User: What surface of the target does this binder cover?

Expert: It covers a helix and the neighbouring loops of YqeC, a putative selenium-dependent hydroxylase accessory protein from Clostridia, where hydrophobic and charged side chains mingle. Nothing here has been assayed: the structures and all effects on binding are model predictions.

User: These are the starting sequences.

Target: MKESGYFLDLLKLDIEKYPVIAVVGGGGKTSLIYRLNEELQVLGKKVIISTTTHMAFDPMLPRIGSDELDKLPKMLENHGFAAVADIEEASGKMCSIEAGKLQKLASLCDVMLIEADGAKHKPLKVPADWEPVIPEFADIVVSVIGLDCLGKPICETSHRAEYTSAFLKKNLDAPVTAEDIEKIATSVHGLYKNVDHKIYRVYLNKADVLSDPAPAEHIVEDLAKQGTVAAYGSLREAEKL

Minibinder: MKRDYSREEIARFVRDLAAIFRYKKGTEAQEKRVAKFLEENGYDSSKLFRNRKEERTKLYLRYLAVAREAAIARARR

The two are predicted to dock like this:
């Protein structure tokens, strides 16, 4: 079990007790969702993948829309997983279905994985007023931060960089520091926004860009001192194993 | 299933499938392991890399279902 549930174990995700997982932040949310689904398939679990905002359409995912929900049990039986999302015509992206409908589907699967905000491929973000859109029925929130933001300007690394600049009280051209990541990860005005009473995890992705893991280890240790369960790794390097 | 597969063997197969089909970066070693797993279970492995995009998706989902069958069989023990 431990060897097949690597990221499930790394992030301490007790899917038997807490099956609804929302993923926020930047720097690899979709990749994390796909990796968790792979690990869950190794466990023989039925998984729904969805979004409350927008998520890139992947034709490798079996998908149904809100007008086809009666087909879901058979799709889960046949494939072990399905994306439940509508397609936004203008963008071609997957978009949310009605939240009440999504909540009812939780009884049909073993695990639900939900991408709950967008980051336009940026490693870092501070949420806008309307973000994130975490379903109230979610059990766990995982915030993802790409470590490729370390030492680089806020303007190059943050989605909605002006919000990050204002939150940190730093110029757009100022470099992102480890302390900045810790502040963003733990603040109710940062990535902890709307987590409320849910289980919270921080994943620092893209550790492969660091020549030395010490900065990532330090962030994880500092977060642990604050009572925040965190880990670092590389979804890209994990794909090679 | 032709035999009982360990959790490690099933996980390796799922990872190798993703590398080959989803990320299009499968190594020769990964390809050989996938082919062996498929052939041990009576599936034709000759089409692994020469299929059109639509066929590639269908093959991925079909081969992933093989992994799920092995996972379910293991869980029932």
């Amino acid at each position: 079990m431990k060897e097949s549930g690597y990221f499930l174990d790394l992030l301490k995700l007790d899917i038997e007790k807490y099956p609804v997982i929302a993923v926020v932040g930047g720097g690899g949310k979709t990749s994390l969702i796909y990796r968790l689904n792979e690990e869950l398939q190794v466990l023989g679990k039925k998984v729904i993948i969805s979004t409350t905002t927008h998520m890139a359409f992947d034709p490798m995912l079996p998908r149904i829309g809100s007008d086809e929900l009666d087909k879901l049990p058979k799709m889960l039986e046949n494939h072990g997983f399905a994306a439940v999302a509508d397609i936004e015509e203008a963008s071609g992206k997957m978009c949310s279905i009605e939240a009440g409908k999504l909540q009812k589907l939780a009884s049909l699967c073993d695990v639900m994985l939900i991408e709950a905000d967008g980051a336009k491929h940026k490693p870092l973000k501070v949420p806008a007023d309307w973000e994130p859109v975490i379903p109230e029925f979610a059990d766990i929130v995982v915030s993802v931060i790409g470590l490729d933001c370390l030492g680089k300007p806020i303007c190059e690394t943050s989605h909605r960089a002006e919000y990050t600049s204002a939150f940190l009280k730093k110029n757009l051209d100022a470099p992102v520091t480890a302390e900045d990541i810790e502040k963003i990860a733990t603040s109710v005005h940062g990535l902890y926004k709307n987590v409320d009473h849910k289980i919270y995890r921080v994943y620092l992705n893209k550790a492969d860009v660091l020549s030395d893991p010490a900065p990532a280890e330090h962030i994880v240790e500092d977060l642990a001192k604050q009572g925040t369960v965190a880990a670092y790794g590389s979804l890209r390097e994990a794909e090679k194993l | 299933m032709k035999r009982d597969y360990s959790r490690e063997e099933i996980a390796r197969f799922v990872r190798d499938l993703a590398a080959i089909f989803r990320y299009k970066k499968g190594t020769e070693a990964q390809e050989k392991r996938v082919a062996k797993f498929l052939e041990e279970n009576g599936y034709d492995s000759s089409k692994l890399f020469r299929n059109r995009k639509e066929e590639r998706t269908k093959l991925y989902l079909r081969y992933l279902a093989v992994a799920r069958e092995a996972a379910i069989a293991r869980a029932r023990r």

The first candidate changes the binder's E to W at position 8 and Y to T at position 23. Is binding tightened or loosened?

Expert: Greatly loosened, by the look of the prediction. In the parent, the best design so far, both sit in helix 1: E8 grazes target E3, and Y23 rests against target E239. The candidate cannot be placed reliably, so its contacts are unknown. Threonine may be too short to reach E239, but the bulky tryptophan could also be responsible.

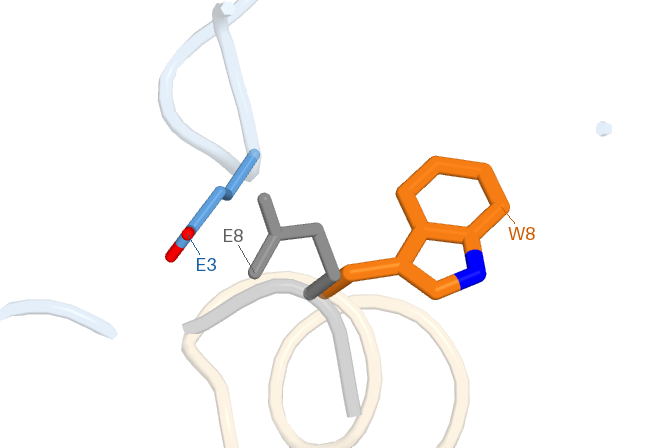
E to W at position 8 near target E3, with the old side chain gray, the new one orange and the target blue. Only one of the repeated predictions is pictured each time, with dashes for its possible hydrogen bonds; a bond that most other predictions lack is treated as absent in the text.

User: Do R to M at position 56 and A to G at position 71 impair binding?

Expert: Yes, predicted binding is severely impaired. In the parent's helix 3, R56 only brushes target M60, while A71 nestles against target V42 and L43. No dependable complex emerges afterwards. Glycine removes a methyl group and tends to weaken helices, a plausible but unisolated cause.

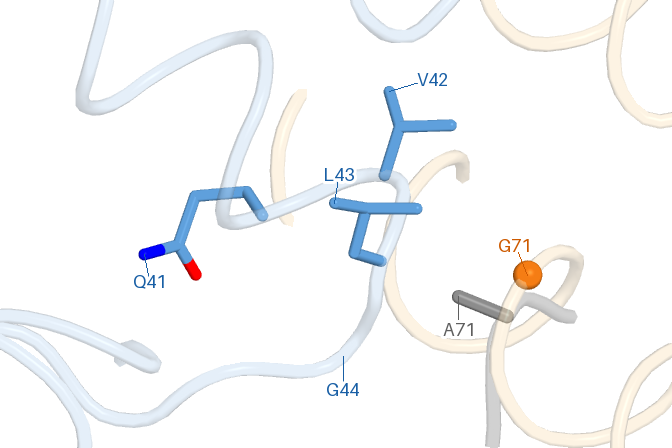
A to G at position 71, with target Q41, V42, L43 and G44.

User: How would you characterise the impact of L to Y at position 61 and A to M at position 71 on the bound state?

Expert: The modelled bound state is strongly destabilised. Binder L61 lies against target P62 and F81; tyrosine also reaches the target's M60 and L61. M71 keeps target V42 but loses L43. The binder shifts, gaining contacts around target R236 and L241 while breaking the salt bridge from its R22 to target D58. The larger side chains may lever it out of place.

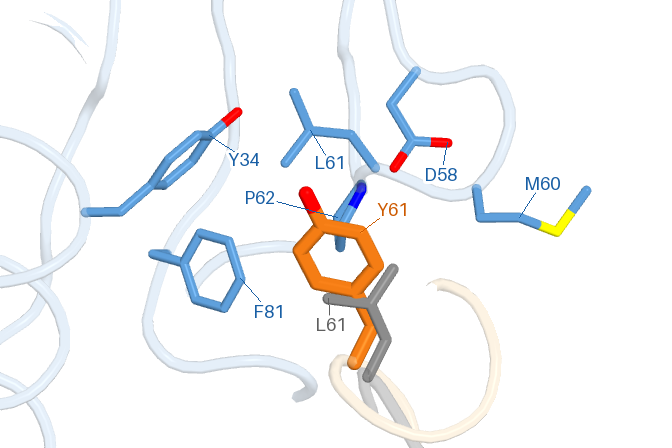
L to Y at position 61 near target M60, P62 and F81, with the old binder laid onto the new pose.

User: With R to K at position 7, E to S at position 8 and R to L at position 68, is binding tighter or looser?

Expert: Far looser, the model suggests. In the parent, R7 leans on target L43, E8 skims target E3, and R68 lies over target G80. The candidate's placement is too uncertain to read. Lysine preserves the charge at 7, whereas leucine gives up both charge and reach at 68, but their effects cannot be separated.

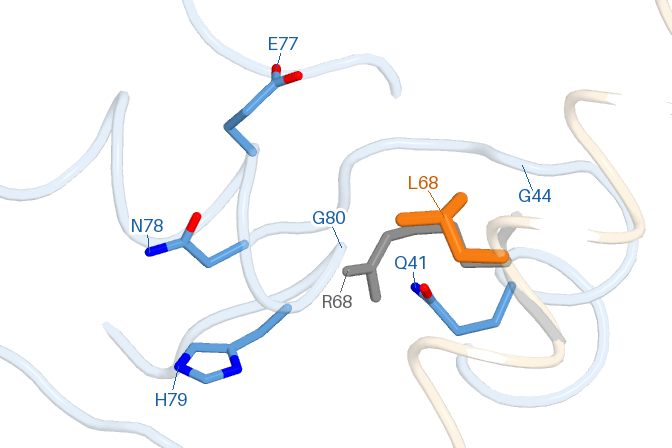
R to L at position 68 near target E77 and G80, with the candidate laid onto the parent's pose.

User: Is binding impaired by R to V at position 7 and R to N at position 68?

Expert: Yes, badly, according to the prediction, and again there is no trustworthy arrangement. Both replacements are shorter than arginine and uncharged, so they may fall short of target L43 and G80, which the parent touches.

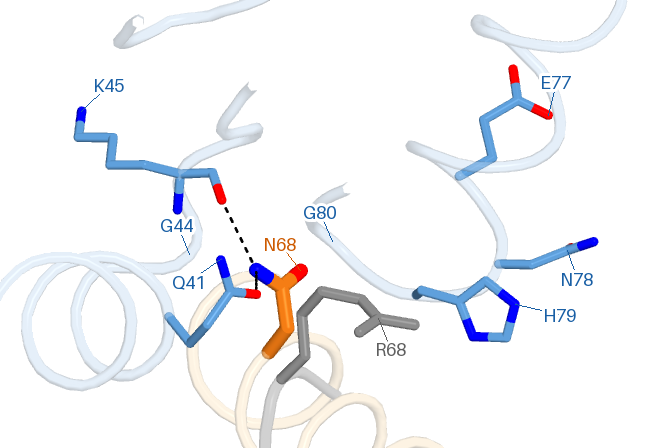
R to N at position 68, with target Q41, G44, E77 and G80.

User: What do R to F at position 22, Y to N at position 23 and T to F at position 57 do to the bound state?

Expert: They are predicted to destabilise it greatly. The parent's R22 lies along target Y34 and pairs with D58, Y23 meets target E239, and T57 touches target M60. The new contacts are unresolved, but phenylalanine cannot form R22's salt bridge, which may be part of the cost.

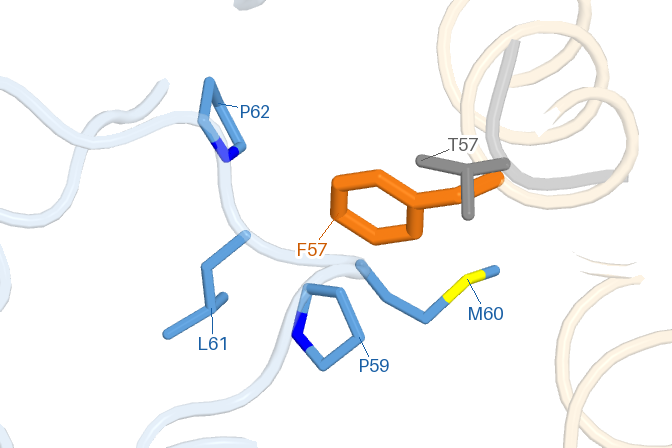
T to F at position 57 near target P59 and M60, with the candidate laid onto the parent's pose.

User: Do L to W at position 64 and A to W at position 65 tighten or loosen binding?

Expert: They loosen it sharply in the model. Binder L64 sits against target F81, and A65 just reaches target N78. With the tryptophans, the binder finds no convincing position. Adjacent large rings may be more than this face of helix 3 can accommodate.

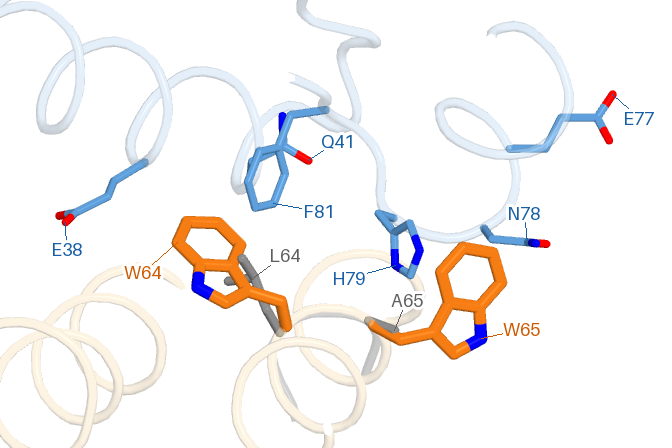
L to W at position 64 and A to W at position 65, with target Q41, N78 and F81.

User: Does binding suffer with R to P at position 22 and R to H at position 68?

Expert: Yes, it is expected to suffer heavily, and the docking is unreliable. Proline cannot reproduce R22's bridge to target D58 and may distort helix 1. Histidine has less reach than the arginine lying over target G80. Either could matter.

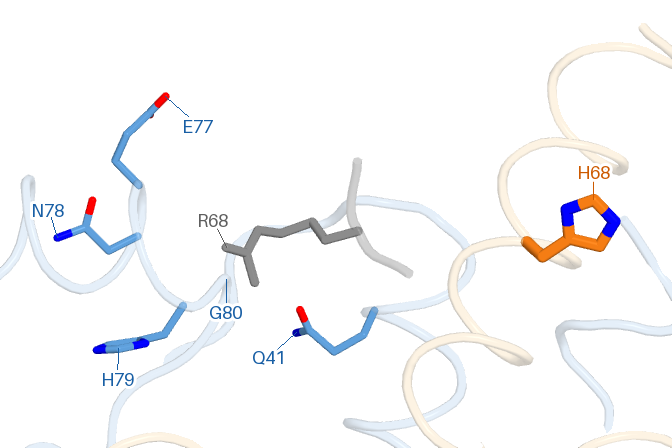
R to H at position 68 near target H79 and G80, with the candidate laid onto the parent's pose.

User: How is the bound state affected by Y to K at position 23 and R to Q at position 68?

Expert: It is markedly destabilised in the prediction. Lysine could in principle pair with target E239, tyrosine's neighbour, but no credible complex appears to show this. Every candidate replacing R68 has fared poorly, which suggests that arginine matters near target G80, though it is never replaced alone.

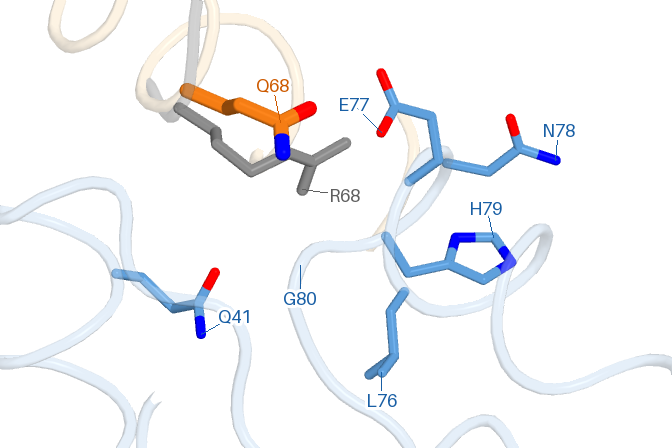
R to Q at position 68 near target E77 and G80, with the candidate laid onto the parent's pose.

User: With R to L at position 15, T to P at position 57 and A to R at position 75, is binding tightened or loosened?

Expert: Tightened, by the look of the prediction. Binder R15 sits close to the like-charged target R35; leucine removes that likely repulsion and lies against R35 and E38. P57 keeps threonine's contact with target M60 and adds P59. A75 has no lasting contact, whereas R75 hydrogen-bonds to the backbone of target G44, despite the positive K45 nearby. Binder A71 loosens its hold on target V42. The credit cannot be divided, and all three replacements enter the new parent.

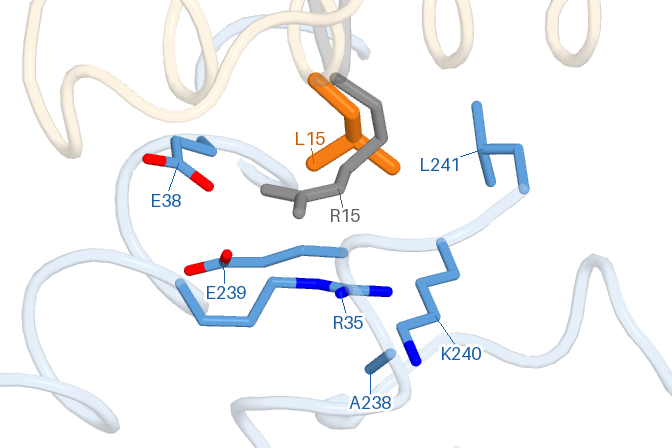
R to L at position 15, with target R35, E38 and L241.

User: Do R to S at position 7 and R to K at position 22 impair binding of that parent?

Expert: Yes, computed binding falls steeply. Binder R7 lies against target Y6 and L43, but serine only skims S4 and V42, and binder A11 also loses Y6. K22 still touches target Y34 and M60, yet the salt bridge to D58 disappears. That bridge seems to need arginine's longer, forked tip as well as a positive charge.

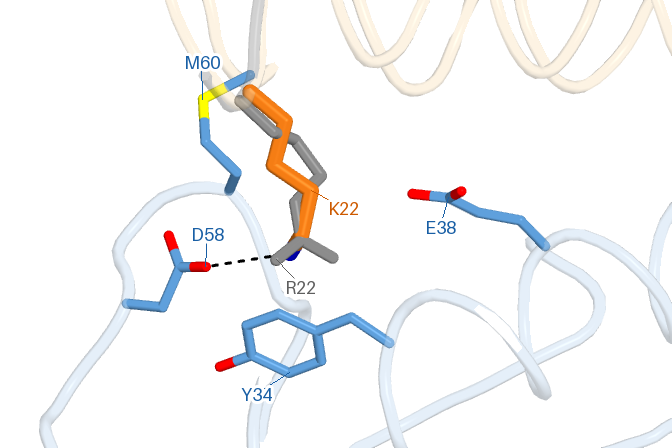
R to K at position 22, with target Y34, E38, D58 and M60.

User: How would you describe the effect of F to M at position 21 and L to Q at position 61 on the bound state?

Expert: The modelled complex is much less stable. Either residue at binder position 21 only brushes target M60. Q61 keeps leucine's contacts with target P62 and H79 and hydrogen-bonds to the M60 backbone, but loses F81. Elsewhere, binder R56 gains target M60 and L15 loses target E38. Given the tyrosine result too, this spot probably prefers a medium-sized nonpolar side chain.

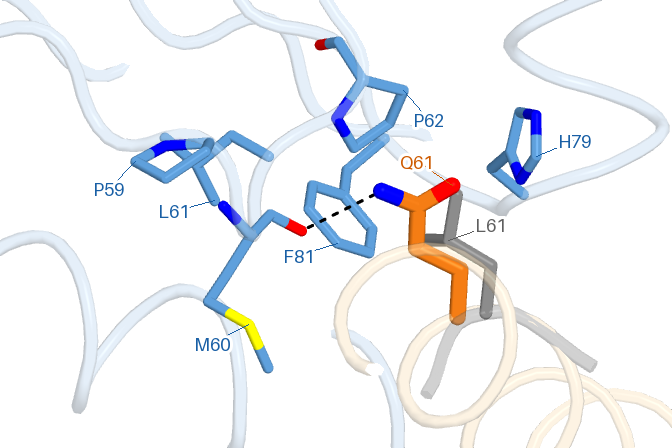
L to Q at position 61, with target M60, P62, H79 and F81.

User: Is binding tighter or looser with R to E at position 7 and A to Q at position 71?

Expert: Looser, the model indicates. E7 hydrogen-bonds to target S4 but abandons arginine's contacts with Y6 and L43. Where A71 lightly touches the target, Q71 presses against V42 and L43 and bonds to the V42 backbone. Meanwhile, binder A11 loses target Y6, and R68 loses its hydrogen bonds to the backbone of target G44 and K45. The new bonds apparently do not repay those losses.

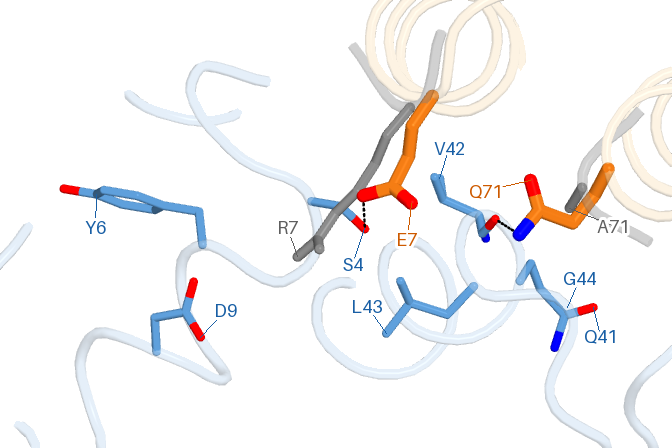
R to E at position 7 and A to Q at position 71, with target S4, Y6, V42 and L43.

User: Do A to S at position 18 and K to R at position 25 impair binding?

Expert: No, they improve predicted binding. Binder A18 hardly reaches target E38, and serine adds a hydrogen bond to it with little extra bulk. In the loop after helix 1, K25 has no persistent contact; R25 forms a salt bridge with target E239 and lies against R236, despite their like charges. Either replacement may drive the gain, and both join the parent.

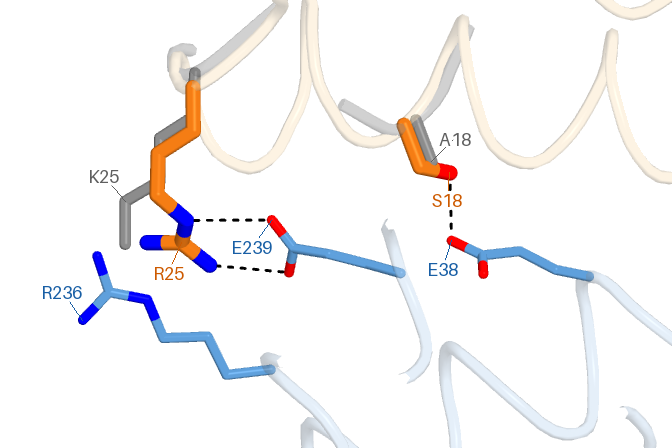
K to R at position 25 and A to S at position 18, with target E38, R236 and E239.

User: What is the impact of Y to H at position 23 and L to M at position 64 on the bound state?

Expert: It is predicted to be stabilised. H23 keeps tyrosine's contact with target E239 and adds a hydrogen bond. Since threonine, asparagine and lysine all appear in poor candidates, a polar ring may suit this spot. The flexible M64 trades leucine's contact with target F81 for Q41. Binder R22 also gains a salt bridge to target E38 and contact with M60, while R12 no longer rests against target L241. Both replacements are kept, their separate shares unknown.

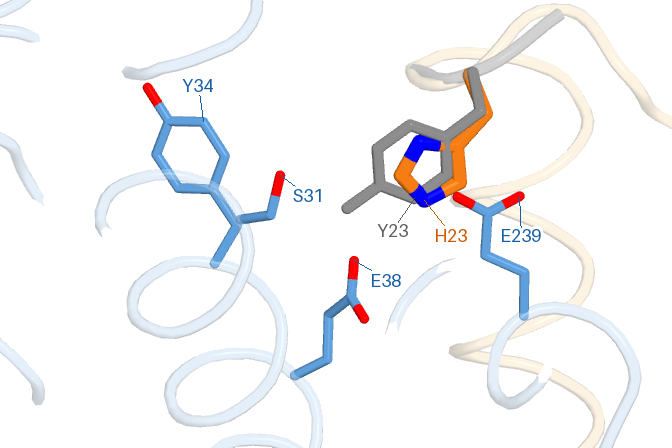
Y to H at position 23, with target S31, Y34, E38 and E239.

User: Which design is best overall?

Expert: That last candidate, carrying L15, S18, H23, R25, P57, M64 and R75. It is predicted to bind far better than the start, with a confidently modelled interface.

Final sequence: MKRDYSREEIARFVLDLSAIFRHKRGTEAQEKRVAKFLEENGYDSSKLFRNRKEERPKLYLRYMAVAREAAIARRRR

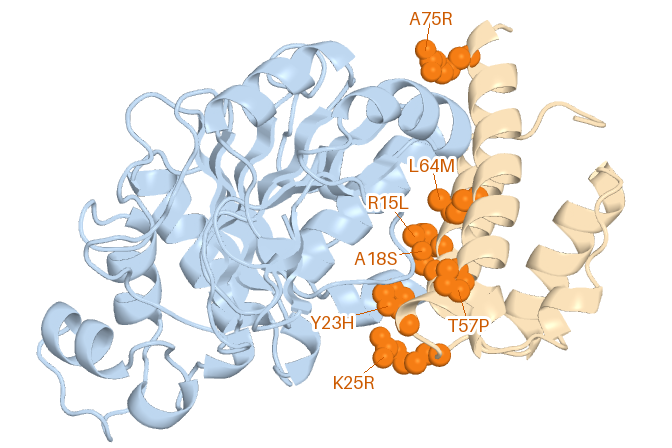
The final complex, target pale blue and binder pale orange, with side chains that differ from the start as orange spheres.

User: What does this target want from a binder?

Expert: The predictions favor hydrogen-bond donors facing its acidic residues: binder S18 for target E38, R22 for E38 and D58, and H23 and R25 for E239. Beside target R35, they favor leucine over a positive charge at position 15.

They also favor modest nonpolar side chains: binder I10, A11 and V14 around target V42; P57, Y60 and L61 along the target's P59 to P62 loop, with L61 reaching F81; and M64 against target Q41. Long arginines complete the interface, binder R7 against target L43, and R68 and R75 bonding to the target backbone at G44.

The changes to avoid are replacing binder R7, R22, R68 or A71, putting large aromatic rings at 57, 61, 64 or 65, and trading nonpolar contact at 61 for a hydrogen bond. Because replacements always come in groups, each preference remains an inference.